The target is a copper-binding protein from Rhodobacterales, possibly represented here by a single domain.

Target sequence: MTIYRLALAATFALCAAATSAHEYRLGDLVIDHPMAFETANTAMSGGGYLTIVNEGETPDRLVAVRADFPKVMLHGTEEKDGVARMFHVDGIDIPAGESVALEPGGLHVMFMGLRDDPFEVGETFSATLVFEQAGEVDVVFNVEARDGSHGAGMDHSGHDATH

Starting minibinder sequence: QLSDEQLKELSSNQKNLILEFRRIPGTDSIILTISFKKEGKEYIFTFSNLKGITPENFDIDDFLELIKSGKYKLSSFKVQ

The two are predicted to dock like this:
Amino acid sequence: MTIYRLALAATFALCAAATSAHEYRLGDLVIDHPMAFETANTAMSGGGYLTIVNEGETPDRLVAVRADFPKVMLHGTEEKDGVARMFHVDGIDIPAGESVALEPGGLHVMFMGLRDDPFEVGETFSATLVFEQAGEVDVVFNVEARDGSHGAGMDHSGHDATH
Amino acid sequence: QLSDEQLKELSSNQKNLILEFRRIPGTDSIILTISFKKEGKEYIFTFSNLKGITPENFDIDDFLELIKSGKYKLSSFKVQ
């Protein structure tokens, strides 16, 4: 991790205008790559993603995300037989010694009430992650282009709707 | 069309909703099913011919406002 941290710092300095990929630490928790995808101008919500690594011996639980949006919820998504099934979760368990990913098609943060303020590539926004045991940590989400959602090499594209 | 009571139930019960998004193959249309359980029964609301709605961009409060304005209409309702 030491070499990785130094490399991240150097990368950040070299790409100050384009890169803010960060690893955040709170006790034994490591939060890696908080990010969101760009949204269409008419989108009313956007998904947030990150990975949480529990390097400790005590289980923990992500119970809330606070950010400057009208509403923020934690959701799970399951896909079966071409149906995406989405539901609220009260918290996300992070077992001791394990890694939990929030990612498209699975667990995610939902930032709601975007009205006329869509997520744009290169934008950042702050959020506070609230863990049951470790406490709170402030992170920055980076907005990135959605390559997979606009069907690169496919017959539809979410990114193509930007012009 | 949803009644005022149904709208209030969906708006106030968001943490208990199950949302199912089924894409119609070969189209950009989806079928959205919103369901919840209350007093041992399952209440199921189905909305067809929706476009541009995904799990990642869905906002229940915005959706309910679009139902109120008439942009989206209830396709079926079932209690089981």

All structures and effects described here are computed predictions, and none has been confirmed by experiment.

## Step 1: I18->F

In the starting design, which serves as the parent sequence until a variant improves on it, I18 lies in the binder's first strand and rests against target R85. The substitution I18->F is predicted to be harmful. The ring contacts target F87 instead, and binder R23 gains a backbone hydrogen bond with target G82. These gains apparently do not make up for the lost packing against R85.

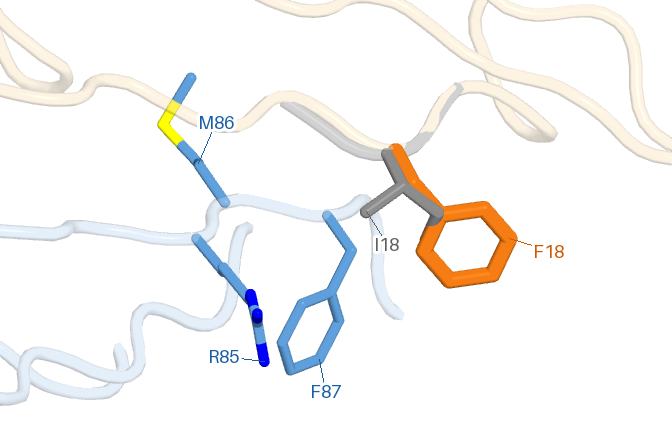
I18->F beside target R85, M86 and F87, with the old side chain in gray, the new one in orange and target residues in blue. Dashes in these pictures mark polar contacts in a single prediction; the discussion ignores those that don't recur across predictions.

## Step 2: E56->K

Binder E56 sits in a loop and only grazes target S45, G46, G47, Y49, G105 and M110. With E56->K, the modelled interaction gets weaker. The lysine brings a positive charge near target R146, while binder F21 and P55 lose contact with target A84 and M86, respectively. Charge repulsion may contribute, along with the looser packing.

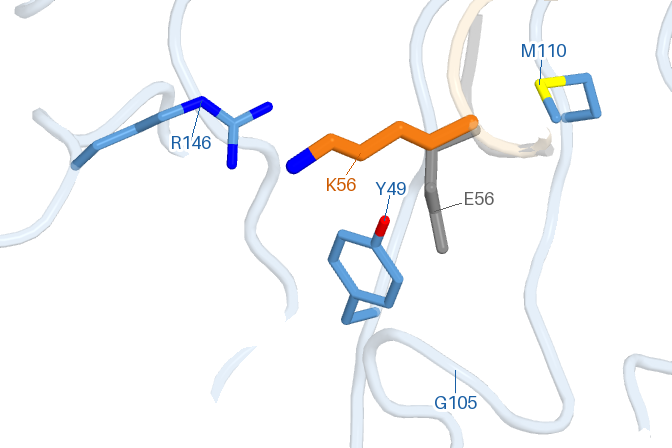
E56->K with target Y49, G105, M110 and R146.

## Step 3: D62->K

D62, in the binder's second helix, lies against target M44. Reversing its charge with D62->K is predicted to be harmless, though no improvement, and the parent sequence stays. The lysine keeps the M44 contact but approaches the like-charged target R115, which now forms a salt bridge with binder E65. The repulsion and the new attraction may roughly cancel.

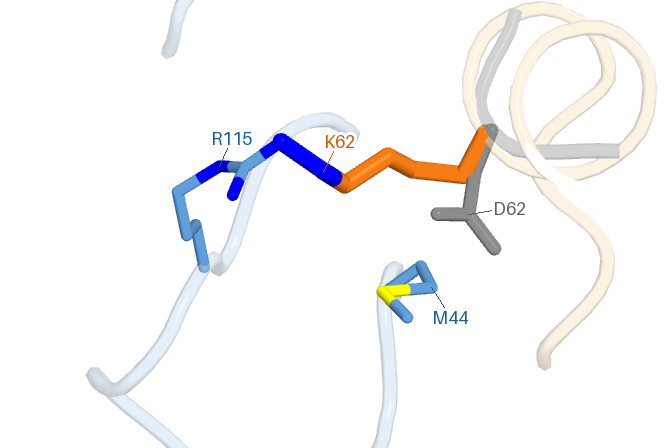
D62->K near target M44 and R115.

## Step 4: L19->E

Binder L19, in the first strand, meets target M86 through both a backbone hydrogen bond and side-chain packing. The L19->E variant is expected to be a weaker binder. The hydrogen bond survives, but the packing disappears. A charged carboxylate is probably a poor partner for the nonpolar methionine, and backbone pairing alone seems insufficient here.

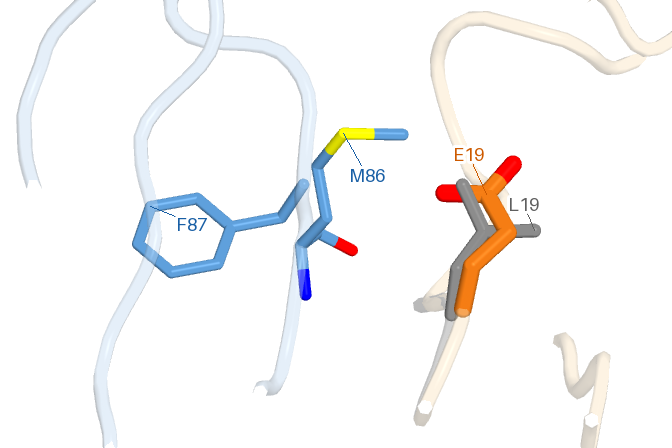
L19->E alongside target M86 and F87.

## Step 5: P55->N

The binder's loop residue P55 also touches target M86. P55->N leaves the modelled interaction essentially unchanged and is not retained. The asparagine contacts target A84, binder E56 forms a salt bridge with target R146, and binder N57 reaches target A43. Meanwhile, binder F21 loses target A84 and binder F58 loses target M86. The loop seems to exchange one set of contacts for another of similar value.

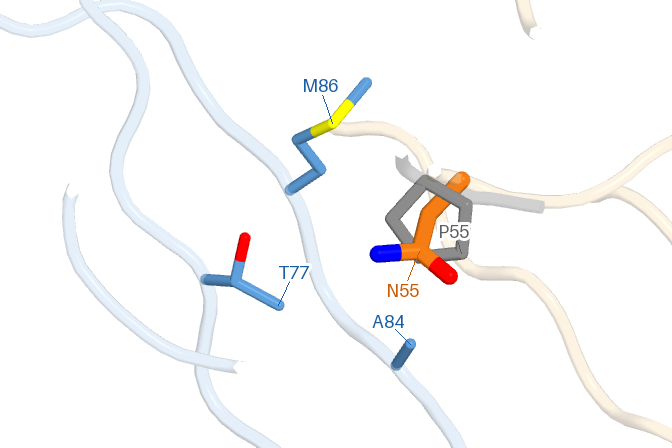
P55->N among target T77, A84 and M86.

## Step 6: F21->M

F21, in the binder's first strand, shares a backbone hydrogen bond with target A84 and lays its side chain against A84 and M86. The prediction for F21->M is that it is harmful. Methionine preserves the backbone bond but loses the packing on both residues. Hydrophobicity alone is thus unlikely to suffice, and the broad, flat ring may be what spans this surface.

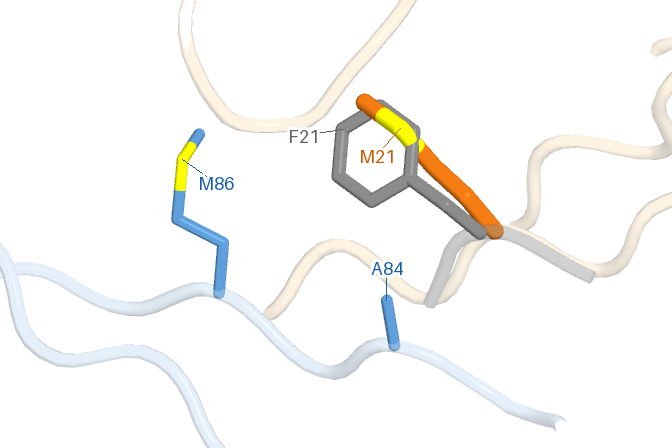
F21->M facing target A84 and M86.

## Step 7: R22->Q

The next residue along the binder strand, R22, leans on target V83. R22->Q is predicted to be harmless but brings no gain, so the arginine remains. Glutamine maintains the V83 contact. This suggests that the contact relies on the nonpolar stem of the side chain, with little help from the charged tip.

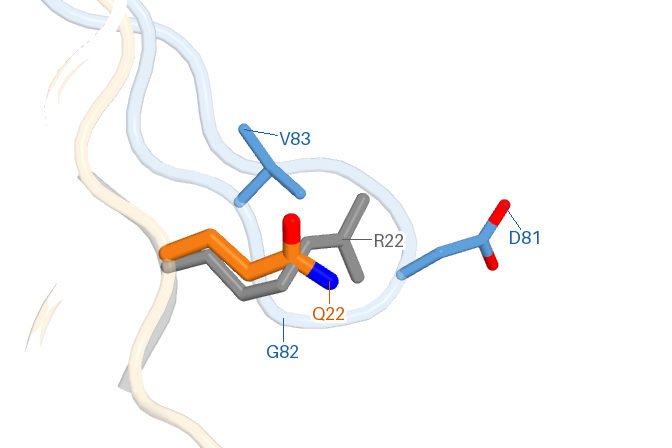
R22->Q next to target D81, G82 and V83.

## Step 8: I18->S

I18->S places a small polar residue where the binder's isoleucine lies along target R85. The modelled interaction gets much weaker. Serine scarcely reaches target R85 or M86, and a new salt bridge between binder D62 and target R115 does not compensate. Arginine has a hydrocarbon stem that a nonpolar neighbour can cover, and serine is probably too short and polar to do so.

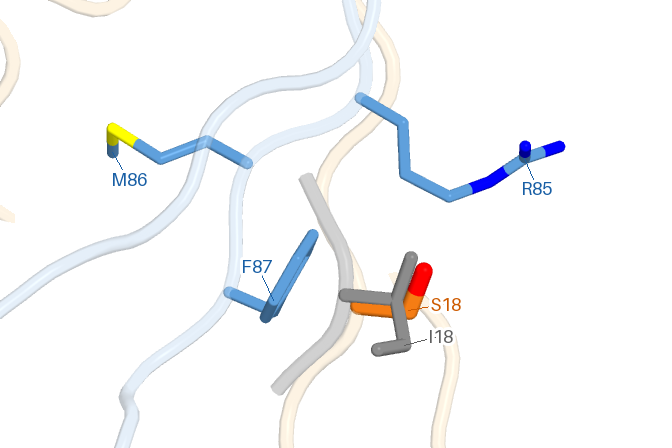
I18->S beside target R85, M86 and F87.

## Step 9: I18->L

I18->L exchanges the same binder residue, with its contact to target R85, for an isomer. The variant is expected to bind about as well as the parent sequence, which is kept. Leucine touches both target R85 and F87, although binder P55 loses target M86. The residues that fare best here, isoleucine and leucine, both pack against R85, which points to a preference for a medium-sized aliphatic side chain.

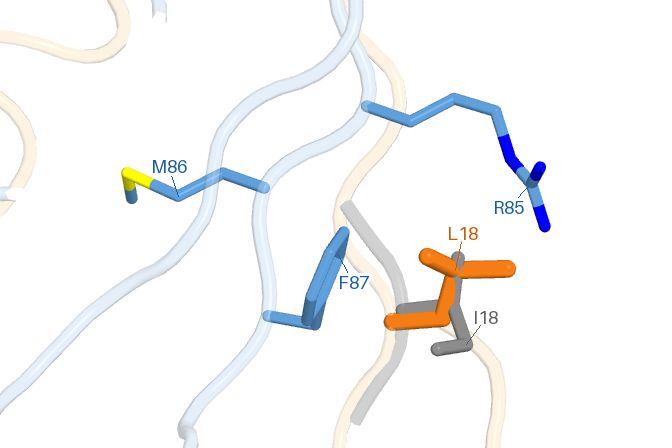
I18->L with target R85, M86 and F87.

## Step 10: Q14->A

From the binder's first helix, Q14 makes a hydrogen bond to target K71. Q14->A yields what is expected to be a weaker binder. Alanine has only marginal contact with target K71 and M73, and its methyl group cannot accept a hydrogen bond. The glutamine's reach and polar amide therefore seem to matter.

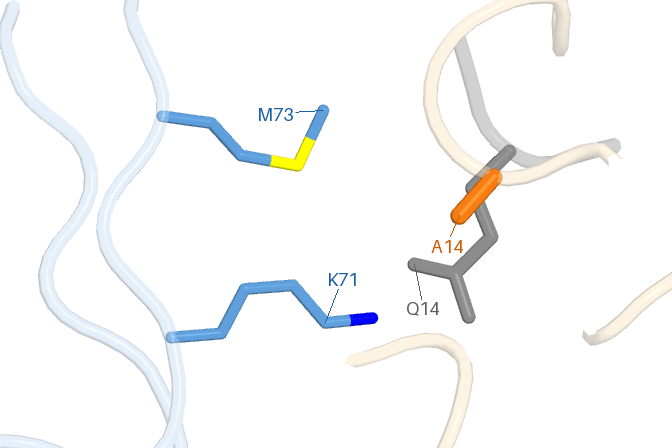
Q14->A opposite target K71 and M73.

## Step 11: D62->E

D62->E lengthens the binder's acidic side chain that rests on target M44. The predicted effect is neutral, and the substitution is set aside. Glutamate holds the same M44 contact, and nothing else is gained or lost. With lysine also tolerated, neither extra length nor the sign of the charge appears decisive here.

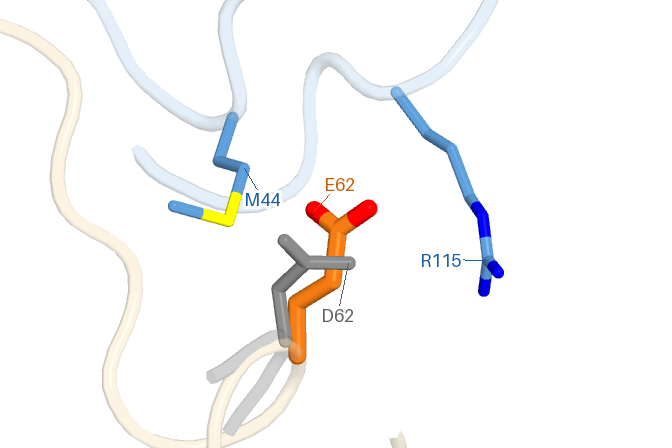
D62->E close to target M44 and R115.

## Step 12: E56->W

E56->W puts a large aromatic residue where the binder's glutamate skims the target around S45, Y49 and M110. This substitution is predicted to be harmful. Despite its size, tryptophan also makes only glancing contacts, and binder P55 loses target M86. Lysine caused that same loss, so glutamate may help the loop sit favorably, although its own sparse contacts do not explain how.

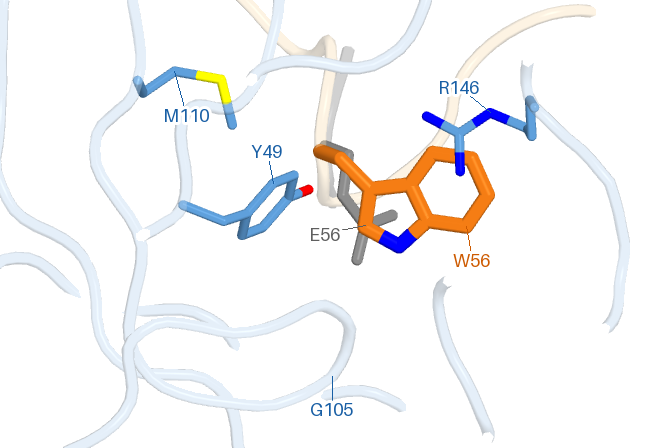
E56->W near target Y49, G105, M110 and R146.

## Step 13: K15->G

K15, in the binder's first helix, lies against target H88. After K15->G, the design is expected to be a much weaker binder. Glycine, having no side chain, retains only a faint contact with H88. The lost packing is a likely cause, and glycine's flexibility may also destabilize the helix that presents the neighbouring Q14 to the target.

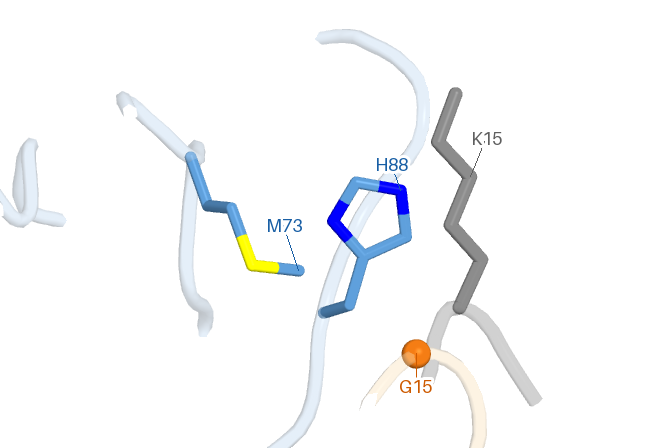
K15->G with target M73 and H88.

## Step 14: D62->T

D62->T replaces the binder's aspartate on target M44 with a small, uncharged, branched residue. The modelled interaction gets stronger, and this variant becomes the parent sequence. Threonine still touches M44, and the contacts that change lie in the preceding binder loop. E56 gains a hydrogen bond involving the backbone with target S45, while N57 contacts target A43 and pairs its backbone with M44. Binder F58 loses target M86. Threonine may suit the nonpolar methionine better than the charged residues do, allowing the loop to settle closer.

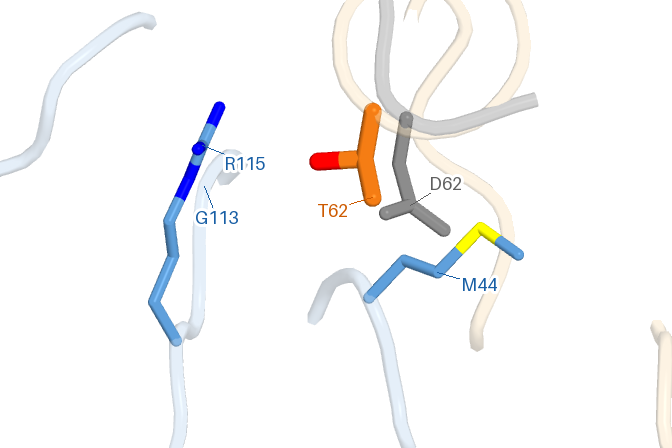
D62->T beside target M44, G113 and R115.

## Step 15: L19->Y

In the new parent sequence, binder L19 still has its backbone hydrogen bond and packing with target M86. L19->Y is predicted to be helpful and is carried forward together with T62. Tyrosine keeps both kinds of contact, so no new partner explains the gain. Aromatic rings often interact favorably with methionine sulfur, and this one may cover M86 better than leucine does, whereas glutamate lost the packing altogether.

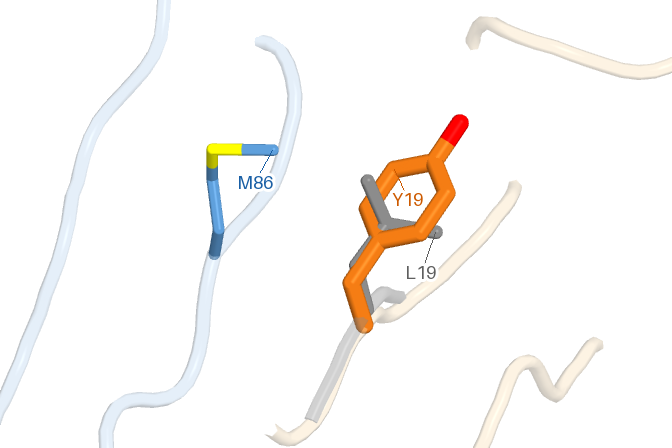
L19->Y against target M86.

## Step 16: E20->D

E20, in the binder's first strand, touches target V83 and R85 and forms a salt bridge with the latter. Shortening it by E20->D is predicted to be harmless, with no advantage over the parent sequence, which stands. Aspartate preserves the packing and the salt bridge. The flexible arginine can presumably meet a carboxylate at either length.

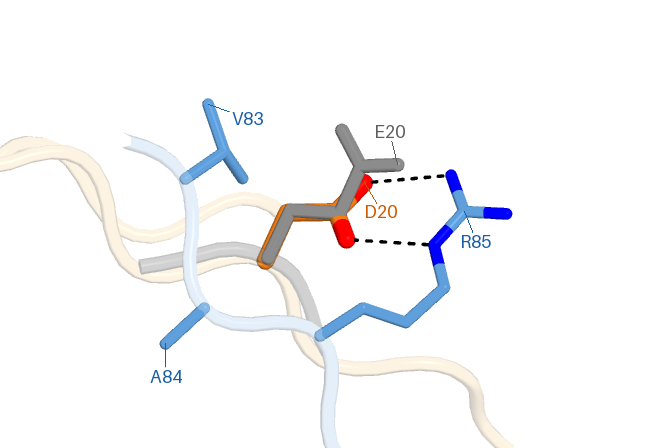
E20->D alongside target V83, A84 and R85.

## Step 17: R22->E

R22->E reverses the charge of the binder residue lying on target V83. The modelled interaction holds steady, and the substitution is not adopted. Glutamate contacts V83 just as arginine and glutamine do. Since positive, neutral and negative side chains fare alike, their shared nonpolar stem is probably what counts.

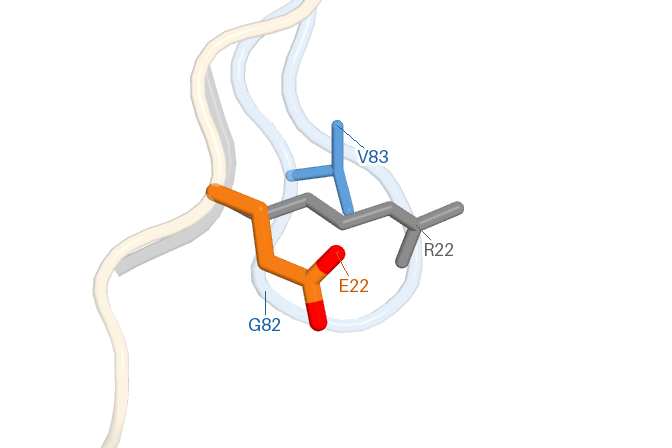
R22->E next to target G82 and V83.

## Step 18: F21->L

F21->L substitutes a branched aliphatic side chain for the binder ring that covers target A84 and M86. The change is predicted to be very harmful. Leucine keeps the backbone bond with A84 but packs against neither residue, and the return of binder F58 to M86 does not offset this. As with methionine, the missing ring is the likely cause, though the contacts do not explain why leucine fares worse.

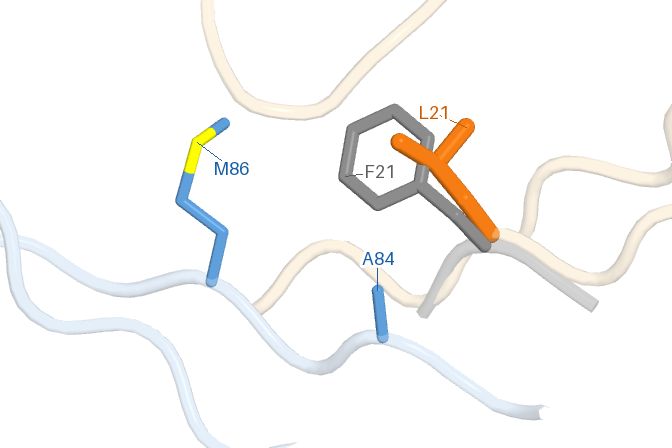
F21->L facing target A84 and M86.

## The final design

The best design overall carries L19->Y + D62->T. It is expected to be a much stronger binder than the starting design, and its interface is predicted with confidence.

Final sequence: QLSDEQLKELSSNQKNLIYEFRRIPGTDSIILTISFKKEGKEYIFTFSNLKGITPENFDIDTFLELIKSGKYKLSSFKVQ

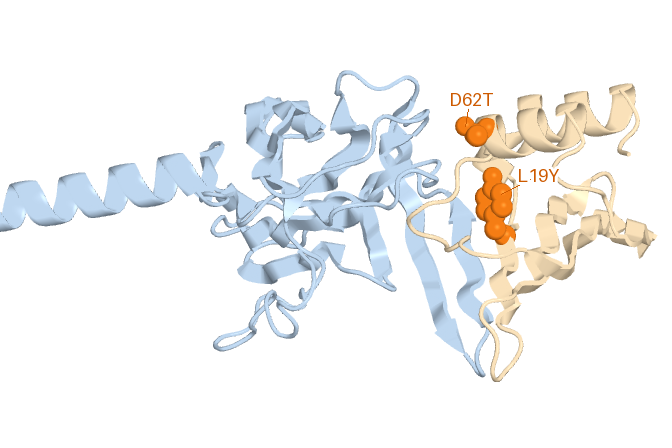
The whole final complex, with the target in pale blue, the binder in pale orange and the side chains that differ from the start as orange spheres.

## What the target wants from a binder

The predictions favor a binder strand that pairs with the target backbone at A84 and M86 and adds close side-chain packing. Along this strand, they favor isoleucine or leucine at position 18 against target R85, tyrosine at 19 against M86, and phenylalanine at 21 across A84 and M86. Either acidic residue serves at binder position 20, opposite R85, while position 22 accepts any charge against V83. In the binder's first helix, Q14 and K15 are worth keeping for their contacts with target K71 and H88.

A second patch centres on target M44 and S45, where threonine is the preferred residue among those tried at binder position 62, and the loop around binder N57 supplies backbone hydrogen bonds. Salt bridges from binder D61 and E65 to target K71 and R115 complete the modelled interface, although neither position was varied.

The substitutions to avoid, according to the predictions, are phenylalanine or serine at binder position 18, glutamate at 19, methionine or leucine at 21, lysine or tryptophan at 56, and removal of the functional side chains at 14 and 15. Along the strand, an intact backbone hydrogen bond does not appear to compensate for lost side-chain packing.